The binder covers a surface made of a helix, nearby strands and adjoining loops on a DUF960 domain-containing protein from Eubacteriales. This surface mixes hydrophobic side chains with polar and charged ones, and it offers exposed backbone for hydrogen bonding.

The target sequence, which may be one domain of the protein, is: MFDRERYLTKGVAKEIEVEMQILLWSLVDNLQPPKDYLQVFELLKLSNGSTRIVHTQEEPEYRSEISVDIEVSKERLKIFIIDSGEYSTMLLSSEY

The starting binder is a nanobody: QVQLVETGGGLVQPGGSLRLSCAASGFTFSDSIMGWARQVPGKGLEWVSYIFPSGTTAYQDSVKGRFTISRDNAKSTVYLQMNSLKPEDTAVYYCATIEYYNPLSPGSTSWGQGTQVTVSS

Folding the sequences together gives this model.
């Protein structure tokens, strides 16, 4: 799961820097199995220019919070990483 | 072949400090994301900190402000400075490298053998 071809939307490419994209993928790659096909990331802009990332999946239930020194332009972004079997996609929740 | 060797673990009292080192070989260190994870007794493996080739850092919220990750590309070494240590920081700490050829290919994670950190009176 999440080990096949990877795609991202133009919305993600516009809003999310490459280092942030790599970080979000790595959080999924290093998550202990079993993995839900839907991975949810909430990116919250912090006053110090950092971003808090809240990573969740529903089954099995998982939640983690990390902070990264990468600024996002919006106060809140919600990102999905979805495994569709033959490929996985990173997209904005607004693009779902 | 990737080799990661952690040193600097040990026994320390609450409020104390330790500095972990991880000597790396077998890959292009300067292009790799380095990180630290820990295995807390009775819990799963959890990421503690990352450092990107650019110097960008990330931290788990429970260690933010107390731990500092750094790298020395000339020595192919990553460090974790751990200050204000608490009993809940007791774990085996693993050095890791995450290799990405590009953001659209699955990464490969390699792990060290681990070093024990014990925070106890």
């Amino acid at each position: 799961m999440f080990d096949r071809e990877r795609y991202l939307t133009k919305g993600v490419a516009k809003e999310i820097e490459v280092e942030m994209q790599i970080l979000l993928w790595s959080l999924v790659d290093n998550l202990q199995p079993p993995k839900d096909y839907l991975q949810v990331f909430e990116l919250l802009k912090l006053s110090n220019g950092s971003t808090r990332i809240v990573h969740t999946q529903e089954e099995p239930e998982y939640r983690s919070e990390i902070s990264v020194d990468i600024e996002v332009s919006k106060e809140r972004l919600k990102i999905f990483i979805i495994d569709s079997g033959e490929y996985s996609t990173m997209l904005l929740s607004s693009e779902y | 072949q990737v080799q990661l060797v952690e040193t600097g673990g040990g026994l320390v009292q609450p409020g104390g400090s330790l500095r972990l080192s991880c000597a790396a070989s077998g890959f292009t260190f300067s292009d790799s994301i380095m990180g630290w994870a820990r295995q807390v007794p009775g819990k799963g493996l959890e990421w503690v900190s990352y450092i990107f080739p650019s110097g960008t850092t990330a931290y788990q919220d429970s260690v933010k402000g107390r731990f500092t990750i750094s790298r020395d590309n000339a020595k192919s070494t990553v460090y974790l400075q751990m200050n204000s240590l608490k009993p809940e920081d007791t774990a085996v700490y693993y050095c890791a490298t995450i290799e990405y050829y590009n953001p659209l290919s699955p990464g490969s994670t390699s792990w060290g053998q681990g070093t024990q950190v014990t925070v106890s009176s």

Residues are numbered sequentially along each chain, not by an antibody scheme. All structures, and all verdicts on whether binding rises, falls or holds, come from computation rather than measurement. Each round makes substitutions in the best design so far and is compared with it.

## Round 1: Pro103Ile

What does Pro103Ile do in the binder's CDR3? Predicted binding is essentially unchanged, and proline stays. Proline rests against the target's Val18 and Ile22, and its backbone hydrogen-bonds to Trp25. Isoleucine keeps only Ile22, but the binder's neighboring Leu104 gains a backbone hydrogen bond with the target's Arg6, which may offset the loss.

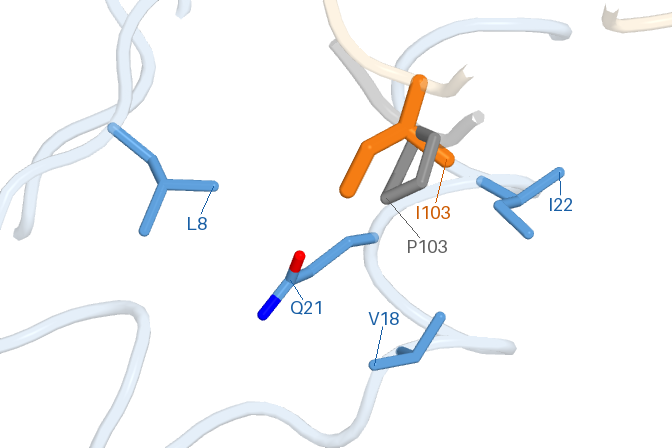
Pro103Ile near the target's Val18 and Ile22, with the old side chain gray, the new one orange and target residues blue. Each close-up shows one of several predicted models, with close polar atoms joined by dashes; the discussion ignores those that don't recur across predictions.

## Round 2: Tyr59Leu + Thr109Ile

How do Tyr59Leu + Thr109Ile, in CDR2 and CDR3, fare together? The predicted effect is negative, so neither is kept. Leu59 preserves the backbone pairing with the target's Ser67. Ile109 lies against the target's Asp29 and lacks the hydroxyl that bonded to Asn30, which now bonds to the binder's Tyr50. Putting a hydrophobic group on this polar patch may be costly, but the substitutions cannot be judged separately.

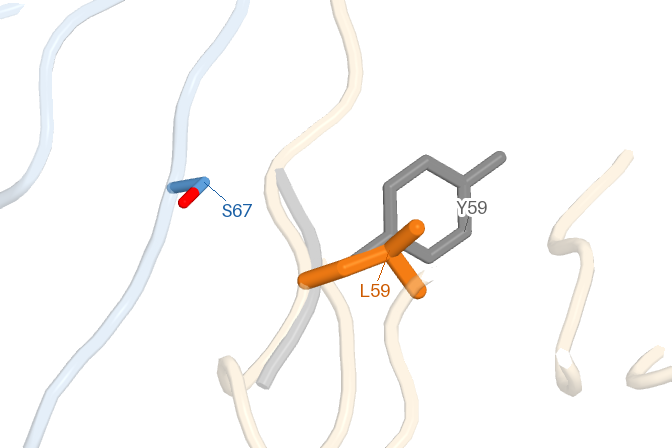
Tyr59Leu beside the target's Ser67.

## Round 3: Tyr59Arg

What follows from Tyr59Arg in CDR2? Predicted binding is improved, and this becomes the best design so far. Arginine keeps the backbone pairing with the target's Ser67, adds hydrogen bonds and close contact there, and forms a salt bridge with Asp69. The binder's Lys64 loses touch with that serine. A positive charge beside an aspartate plausibly helps, though removing tyrosine may also contribute.

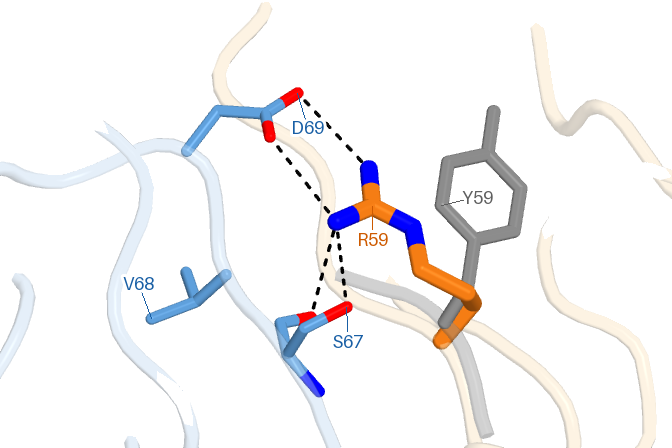
Tyr59Arg with the target's Ser67, Val68 and Asp69.

## Round 4: Thr57Tyr + Thr109Ser

What happens with Thr57Tyr + Thr109Ser? The pair is computed to be strongly unfavorable and is dropped. Previously, Thr57 in CDR2 bonded to the target's Asp69, and Thr109 to its Asn30. The variant cannot be placed reliably on the target, so there are no new contacts to explain the loss or assign it to either substitution.

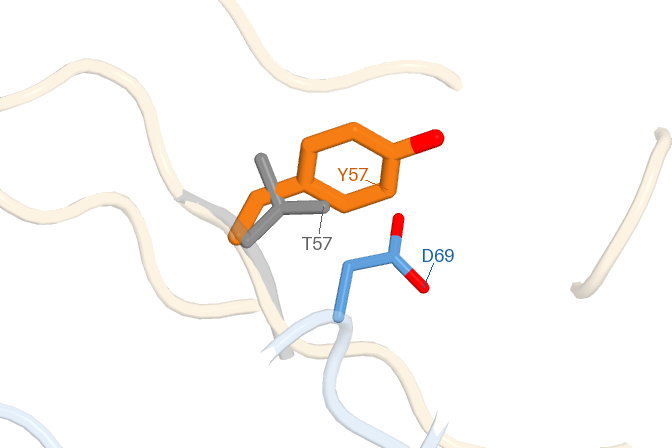
Thr57Tyr near the target's Asp69.

## Round 5: Thr57Arg

How does Thr57Arg fare alone? It is predicted to be harmless, but offers no clear gain and is not adopted. Arginine keeps the backbone pairing with the target's Asp69, loses threonine's additional hydrogen bond, and forms no salt bridge despite its charge. This suggests that the backbone matters more here than the hydroxyl.

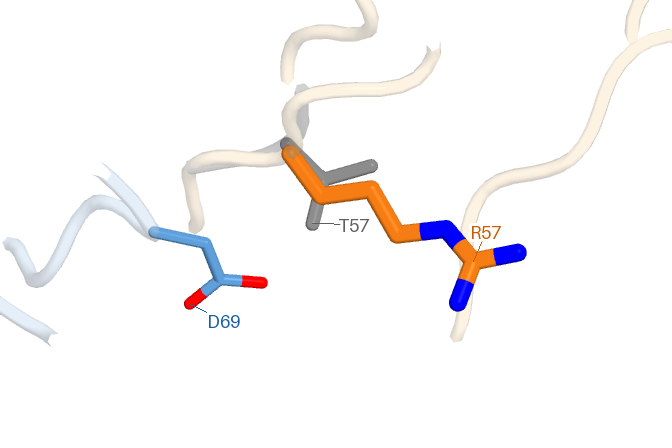
Thr57Arg beside the target's Asp69.

## Round 6: Thr56His + Ala58Val

What comes of Thr56His + Ala58Val, both in CDR2? Predicted binding stays about level, and neither is retained. Like threonine, histidine bonds to the target's Glu19 and leans on Asp69 and Ile70. Valine extends alanine's contact with the target's Val68 to Leu23 and Ile66. Losses elsewhere, including the bond from the binder's Thr109 to the target's Asn30, may cancel that added hydrophobic contact.

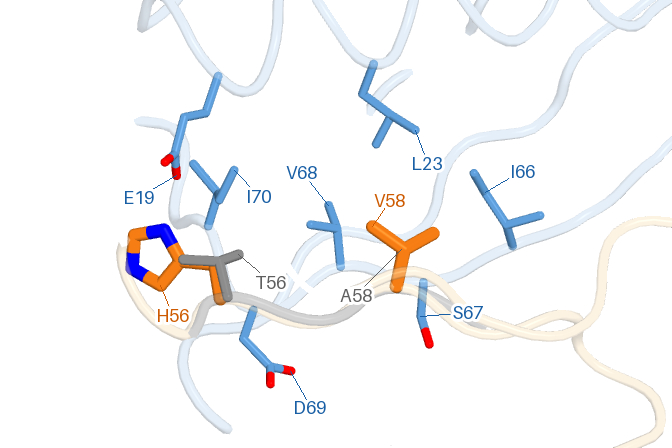
Thr56His + Ala58Val among the target's Glu19, Leu23, Ile66, Val68, Asp69 and Ile70.

## Round 7: Arg59Tyr + Tyr100Phe

What is the effect of Arg59Tyr + Tyr100Phe? Predicted binding is sharply reduced, and both are discarded. Tyr59 retains only the backbone pairing with the target's Ser67, giving up the Asp69 salt bridge. In CDR3, Phe100 still meets the target's Ile22 but has no hydroxyl for Asp29 or the Ser26 backbone. Undoing round 3 probably explains some of the loss, while phenylalanine's share is unknown.

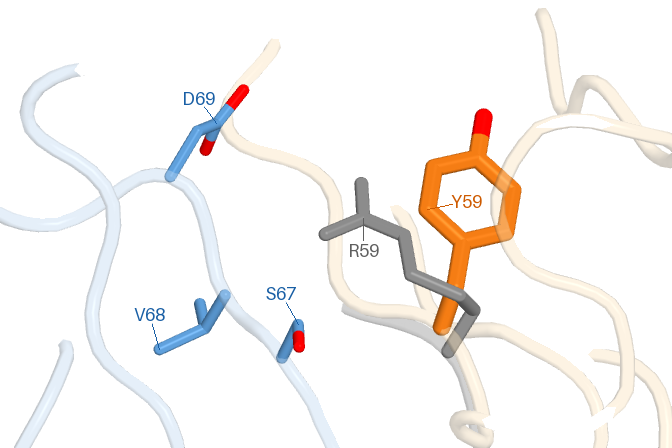
Arg59Tyr with the target's Ser67, Val68 and Asp69.

## Round 8: Ile33Leu + Arg59Thr

Where do Ile33Leu + Arg59Thr leave the design? Together they are predicted to be harmless, and the best design so far stands. In CDR1, Leu33 only grazes the target's Ile22 and Ser26, much as isoleucine grazed Ile22. Thr59 keeps the backbone pairing but loses the salt bridge. The binder's framework residues Asp61 and Lys64 now engage the target's Ser67, perhaps compensating.

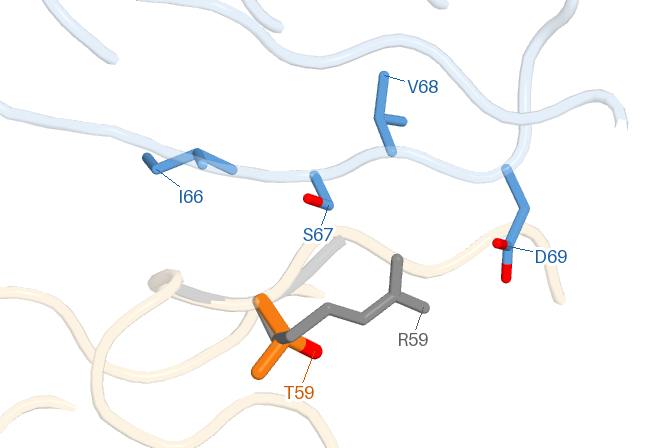
Arg59Thr alongside the target's Ile66, Ser67, Val68 and Asp69.

## Round 9: Tyr100Val

What does Tyr100Val do in CDR3? The predicted effect is neutral, and tyrosine remains. Valine still sits against the target's Ile22 but cannot bond to Asp29 or the Ser26 backbone. Those hydrogen bonds therefore seem dispensable, possibly because water can satisfy the same groups.

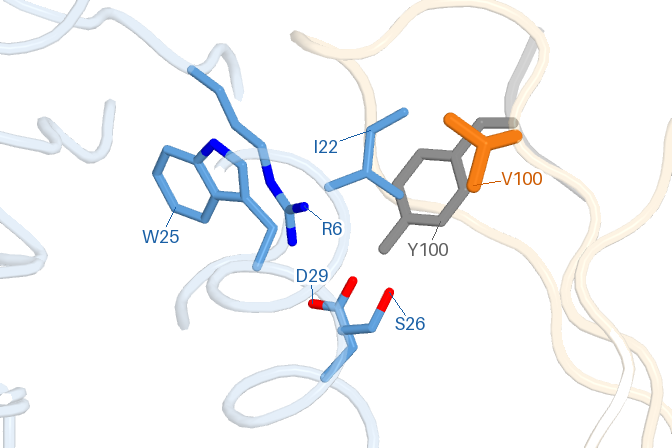
Tyr100Val near the target's Ile22, Ser26 and Asp29.

## Round 10: Phe52Arg

How does the binder respond to Phe52Arg in CDR2? The substitution is predicted to be very harmful and is rejected. Phenylalanine lies across the target's Glu19, Ile22 and Leu23, whereas the arginine variant has no dependable modelled position. A charged group probably suits this largely hydrophobic face of the helix poorly, even with a glutamate nearby.

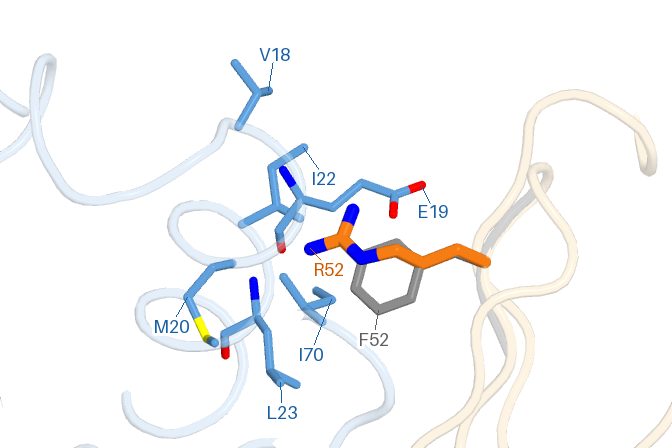
Phe52Arg, laid onto the earlier design's pose, near the target's Glu19, Ile22 and Leu23.

## Round 11: Tyr100Gln

What about Tyr100Gln? Predicted binding is about the same, so tyrosine is kept. Glutamine, although polar, does not recreate the bonds to the target's Ser26 and Asp29. It does keep contact with Ile22, as valine did, again suggesting that neither the ring nor its hydroxyl is required.

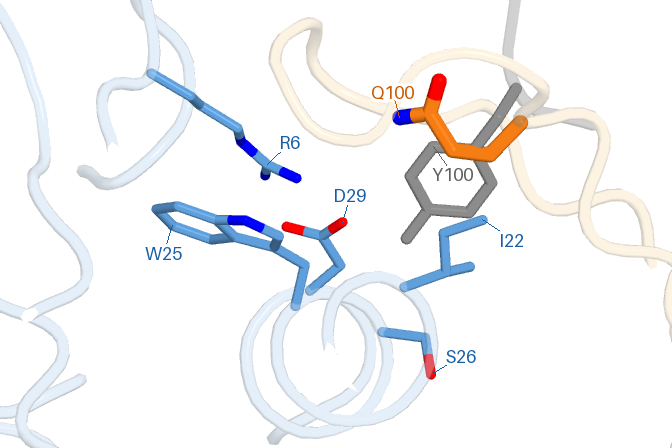
Tyr100Gln near the target's Ile22, Ser26 and Asp29.

## Round 12: Arg59Ile

What changes with Arg59Ile? The computed effect is neutral, and arginine stays. Isoleucine holds the backbone pairing with the target's Ser67 but loses arginine's other contacts, while the binder's Asp61 and Lys64 form hydrogen bonds to that serine. As in round 8, the Asp69 salt bridge appears replaceable.

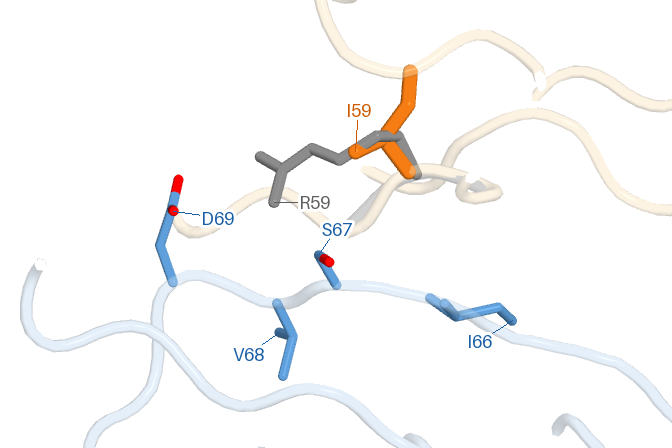
Arg59Ile alongside the target's Ile66, Ser67, Val68 and Asp69.

## Round 13: Tyr50Leu

What does Tyr50Leu do in CDR2? It is predicted to be helpful and joins Arg59 in the best design so far. Tyrosine presses against the target's Leu23 and Leu27, while leucine merely brushes Leu23 and Ser26. The contacts do not explain the gain, though a smaller side chain might let the surrounding interface settle more comfortably.

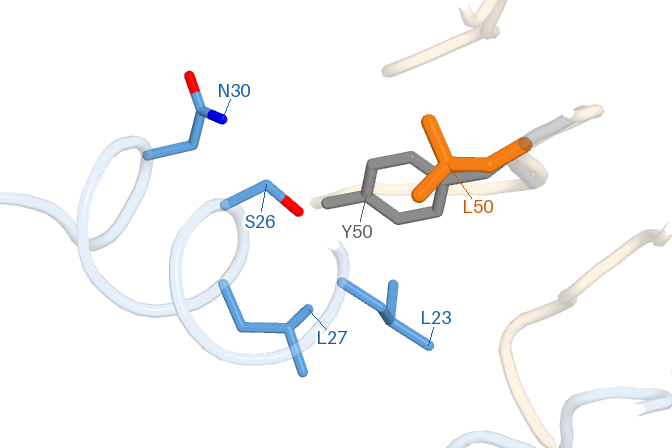
Tyr50Leu facing the target's Leu23, Ser26, Leu27 and Asn30.

## Round 14: Arg59Gly

How does Arg59Gly compare? It is computed to be unfavorable and is set aside. The backbone pairing with the target's Ser67 survives, and the binder's Asp61 gains contacts with Ile66 and Ser67, but the salt bridge is gone. Since isoleucine also lacked that bridge without a penalty, glycine's flexibility may be the problem, loosening the paired strand.

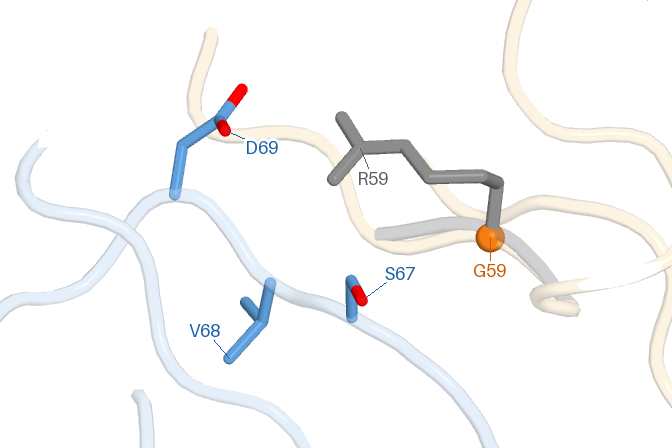
Arg59Gly with the target's Ser67, Val68 and Asp69.

## Round 15: Thr57Arg + Gly107Ser

What results from Thr57Arg + Gly107Ser? The predicted effect is positive, and both are carried forward. Arg57 again keeps only the backbone pairing with the target's Asp69. In CDR3, Gly107 scarcely reached the target's Arg6 and Asp29, but serine's hydroxyl bonds to Asp29 as the binder's Tyr100 lets go of it. The binder's Thr109 also settles against the target's Asn30. Round 5's neutral result for Thr57Arg points toward serine as the helpful change, although that comparison preceded Leu50 and serine is not tested alone.

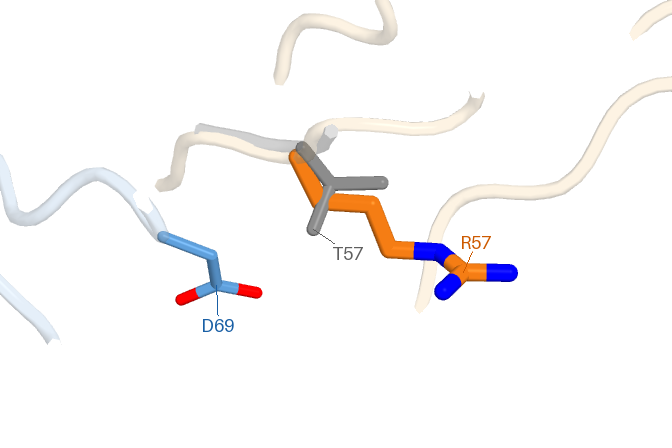
Thr57Arg beside the target's Asp69.

## Round 16: Thr109Gln

What is the consequence of Thr109Gln in CDR3? Predicted binding is reduced, so threonine stays. Threonine both nestles against and hydrogen-bonds to the target's Asn30, while glutamine only skims Ser26, Asp29 and Asn30. The longer side chain probably puts its polar group in the wrong place. The binder's Phe52 also loses contact with the target's Leu23.

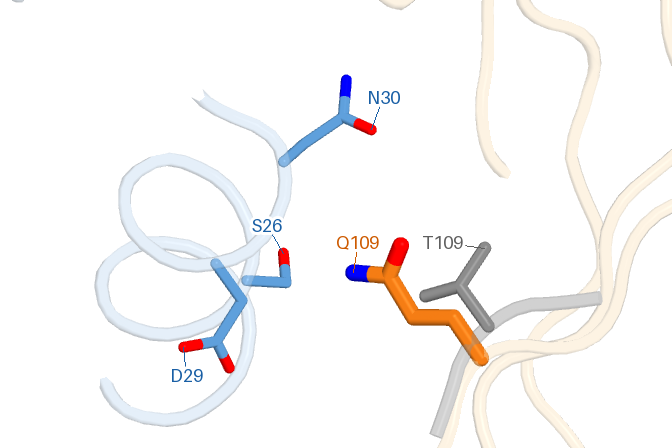
Thr109Gln near the target's Ser26, Asp29 and Asn30.

## Round 17: Ala58Met + Pro103Trp

What do Ala58Met + Pro103Trp do together? They leave predicted binding roughly unchanged and are not adopted. Methionine reaches the target's Ile66 as well as Val68, and tryptophan covers Val18 and Ile22 as proline did. The binder's Leu104, however, loses contact with the target's Arg6 and Leu8. The added bulk seems to fit without bringing a net benefit.

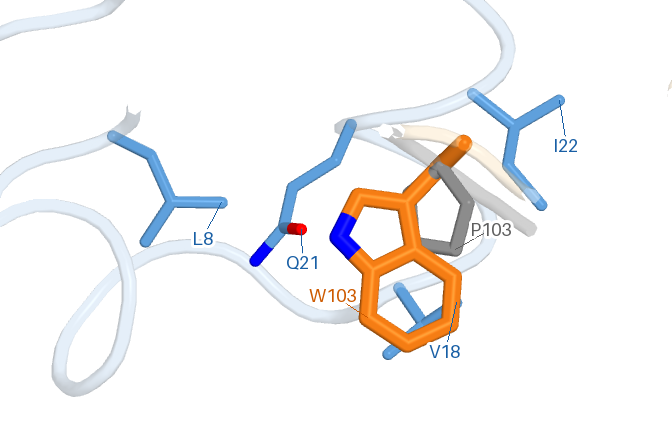
Pro103Trp near the target's Leu8, Val18, Gln21 and Ile22.

## Round 18: Tyr100Trp + Leu104Tyr

How do Tyr100Trp + Leu104Tyr fare in CDR3? The pair is predicted to be harmful and is dropped. Tryptophan keeps the target's Ile22 and gains Val18, which the binder's Pro103 loses. Tyr104 trades leucine's snug fit along the target's Arg6, Tyr7 and Leu8 for a backbone bond with Arg6. The large rings may disturb the loop's fit, but neither is isolated as the cause.

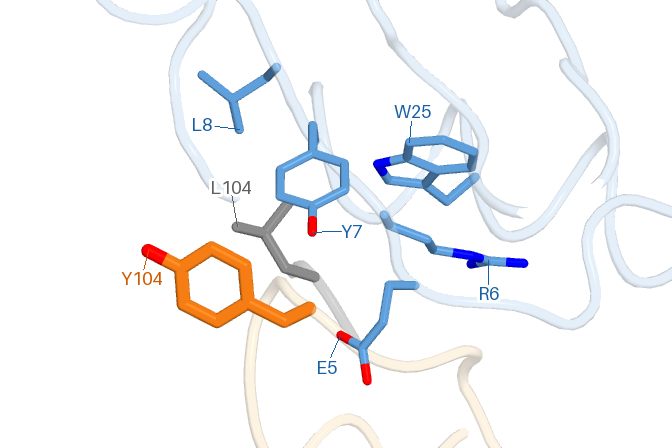
Leu104Tyr beside the target's Arg6, Tyr7 and Leu8.

## Round 19: Ser54Arg

What happens with Ser54Arg in CDR2? Predicted binding is about unchanged, and serine is retained. Serine hydrogen-bonds to the target's Glu19, whereas arginine finds no lasting contact despite its complementary charge. The serine's bond appears expendable, perhaps because the binder's Thr56 also bonds to that glutamate.

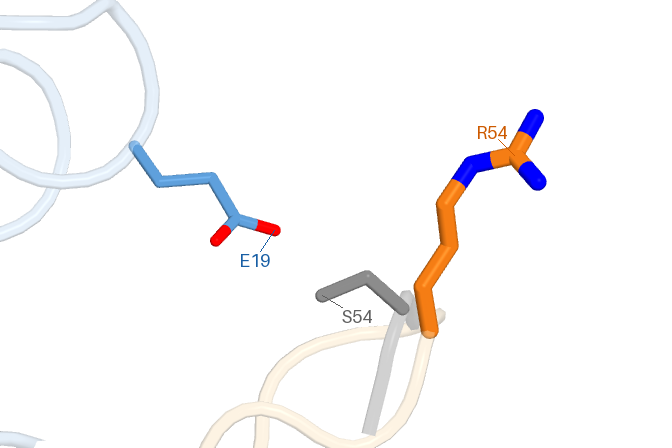
Ser54Arg near the target's Glu19.

## The resulting design

The overall best comes from round 15 and carries Tyr50Leu + Thr57Arg + Tyr59Arg + Gly107Ser. Its predicted binding is greatly improved over the start, and its interface is modelled with confidence.

Its sequence is: QVQLVETGGGLVQPGGSLRLSCAASGFTFSDSIMGWARQVPGKGLEWVSLIFPSGTRARQDSVKGRFTISRDNAKSTVYLQMNSLKPEDTAVYYCATIEYYNPLSPSSTSWGQGTQVTVSS

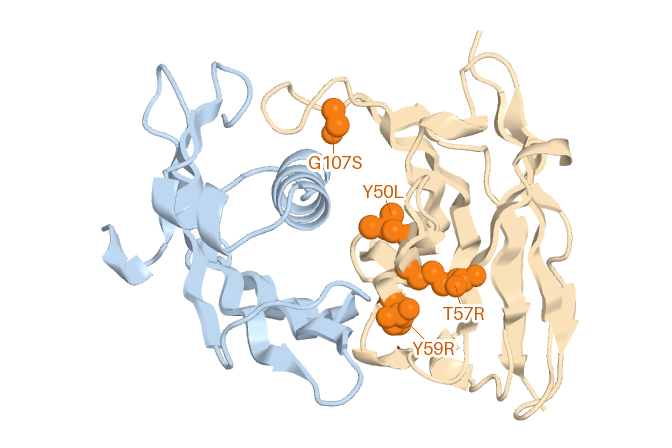
The whole final complex, with the target pale blue, the binder pale orange and side chains that differ from the start shown as orange spheres.

## What this target wants

On the target's helix, the predictions favor hydrophobic cover for Ile22 and Leu23, supplied by the binder's Phe52, with leucine preferred to tyrosine at binder position 50. Near the target's Asp29 and Asn30, they favor the short hydroxyl side chains of the binder's Ser107 and Thr109.

Along the target's Glu65 to Asp69, the modelled interface relies on backbone pairing with binder positions 57, 59 and 61, joined by a salt bridge from the binder's Asp61 to the target's Arg52. Position 57 accepts threonine or arginine. At 59, arginine is favored over tyrosine and glycine, though isoleucine does about as well, as does threonine alongside Ile33Leu.

Binder positions 54, 58, 100 and 103 tolerate some variety, but extra bulk or charge there brings no predicted gain. The binder's Leu104, lying along the target's Arg6 to Leu8, seems worth keeping. The predictions argue most strongly against Phe52Arg, Thr57Tyr + Thr109Ser and Arg59Tyr + Tyr100Phe, and also against Arg59Gly, Thr109Gln, Tyr59Leu + Thr109Ile and Tyr100Trp + Leu104Tyr.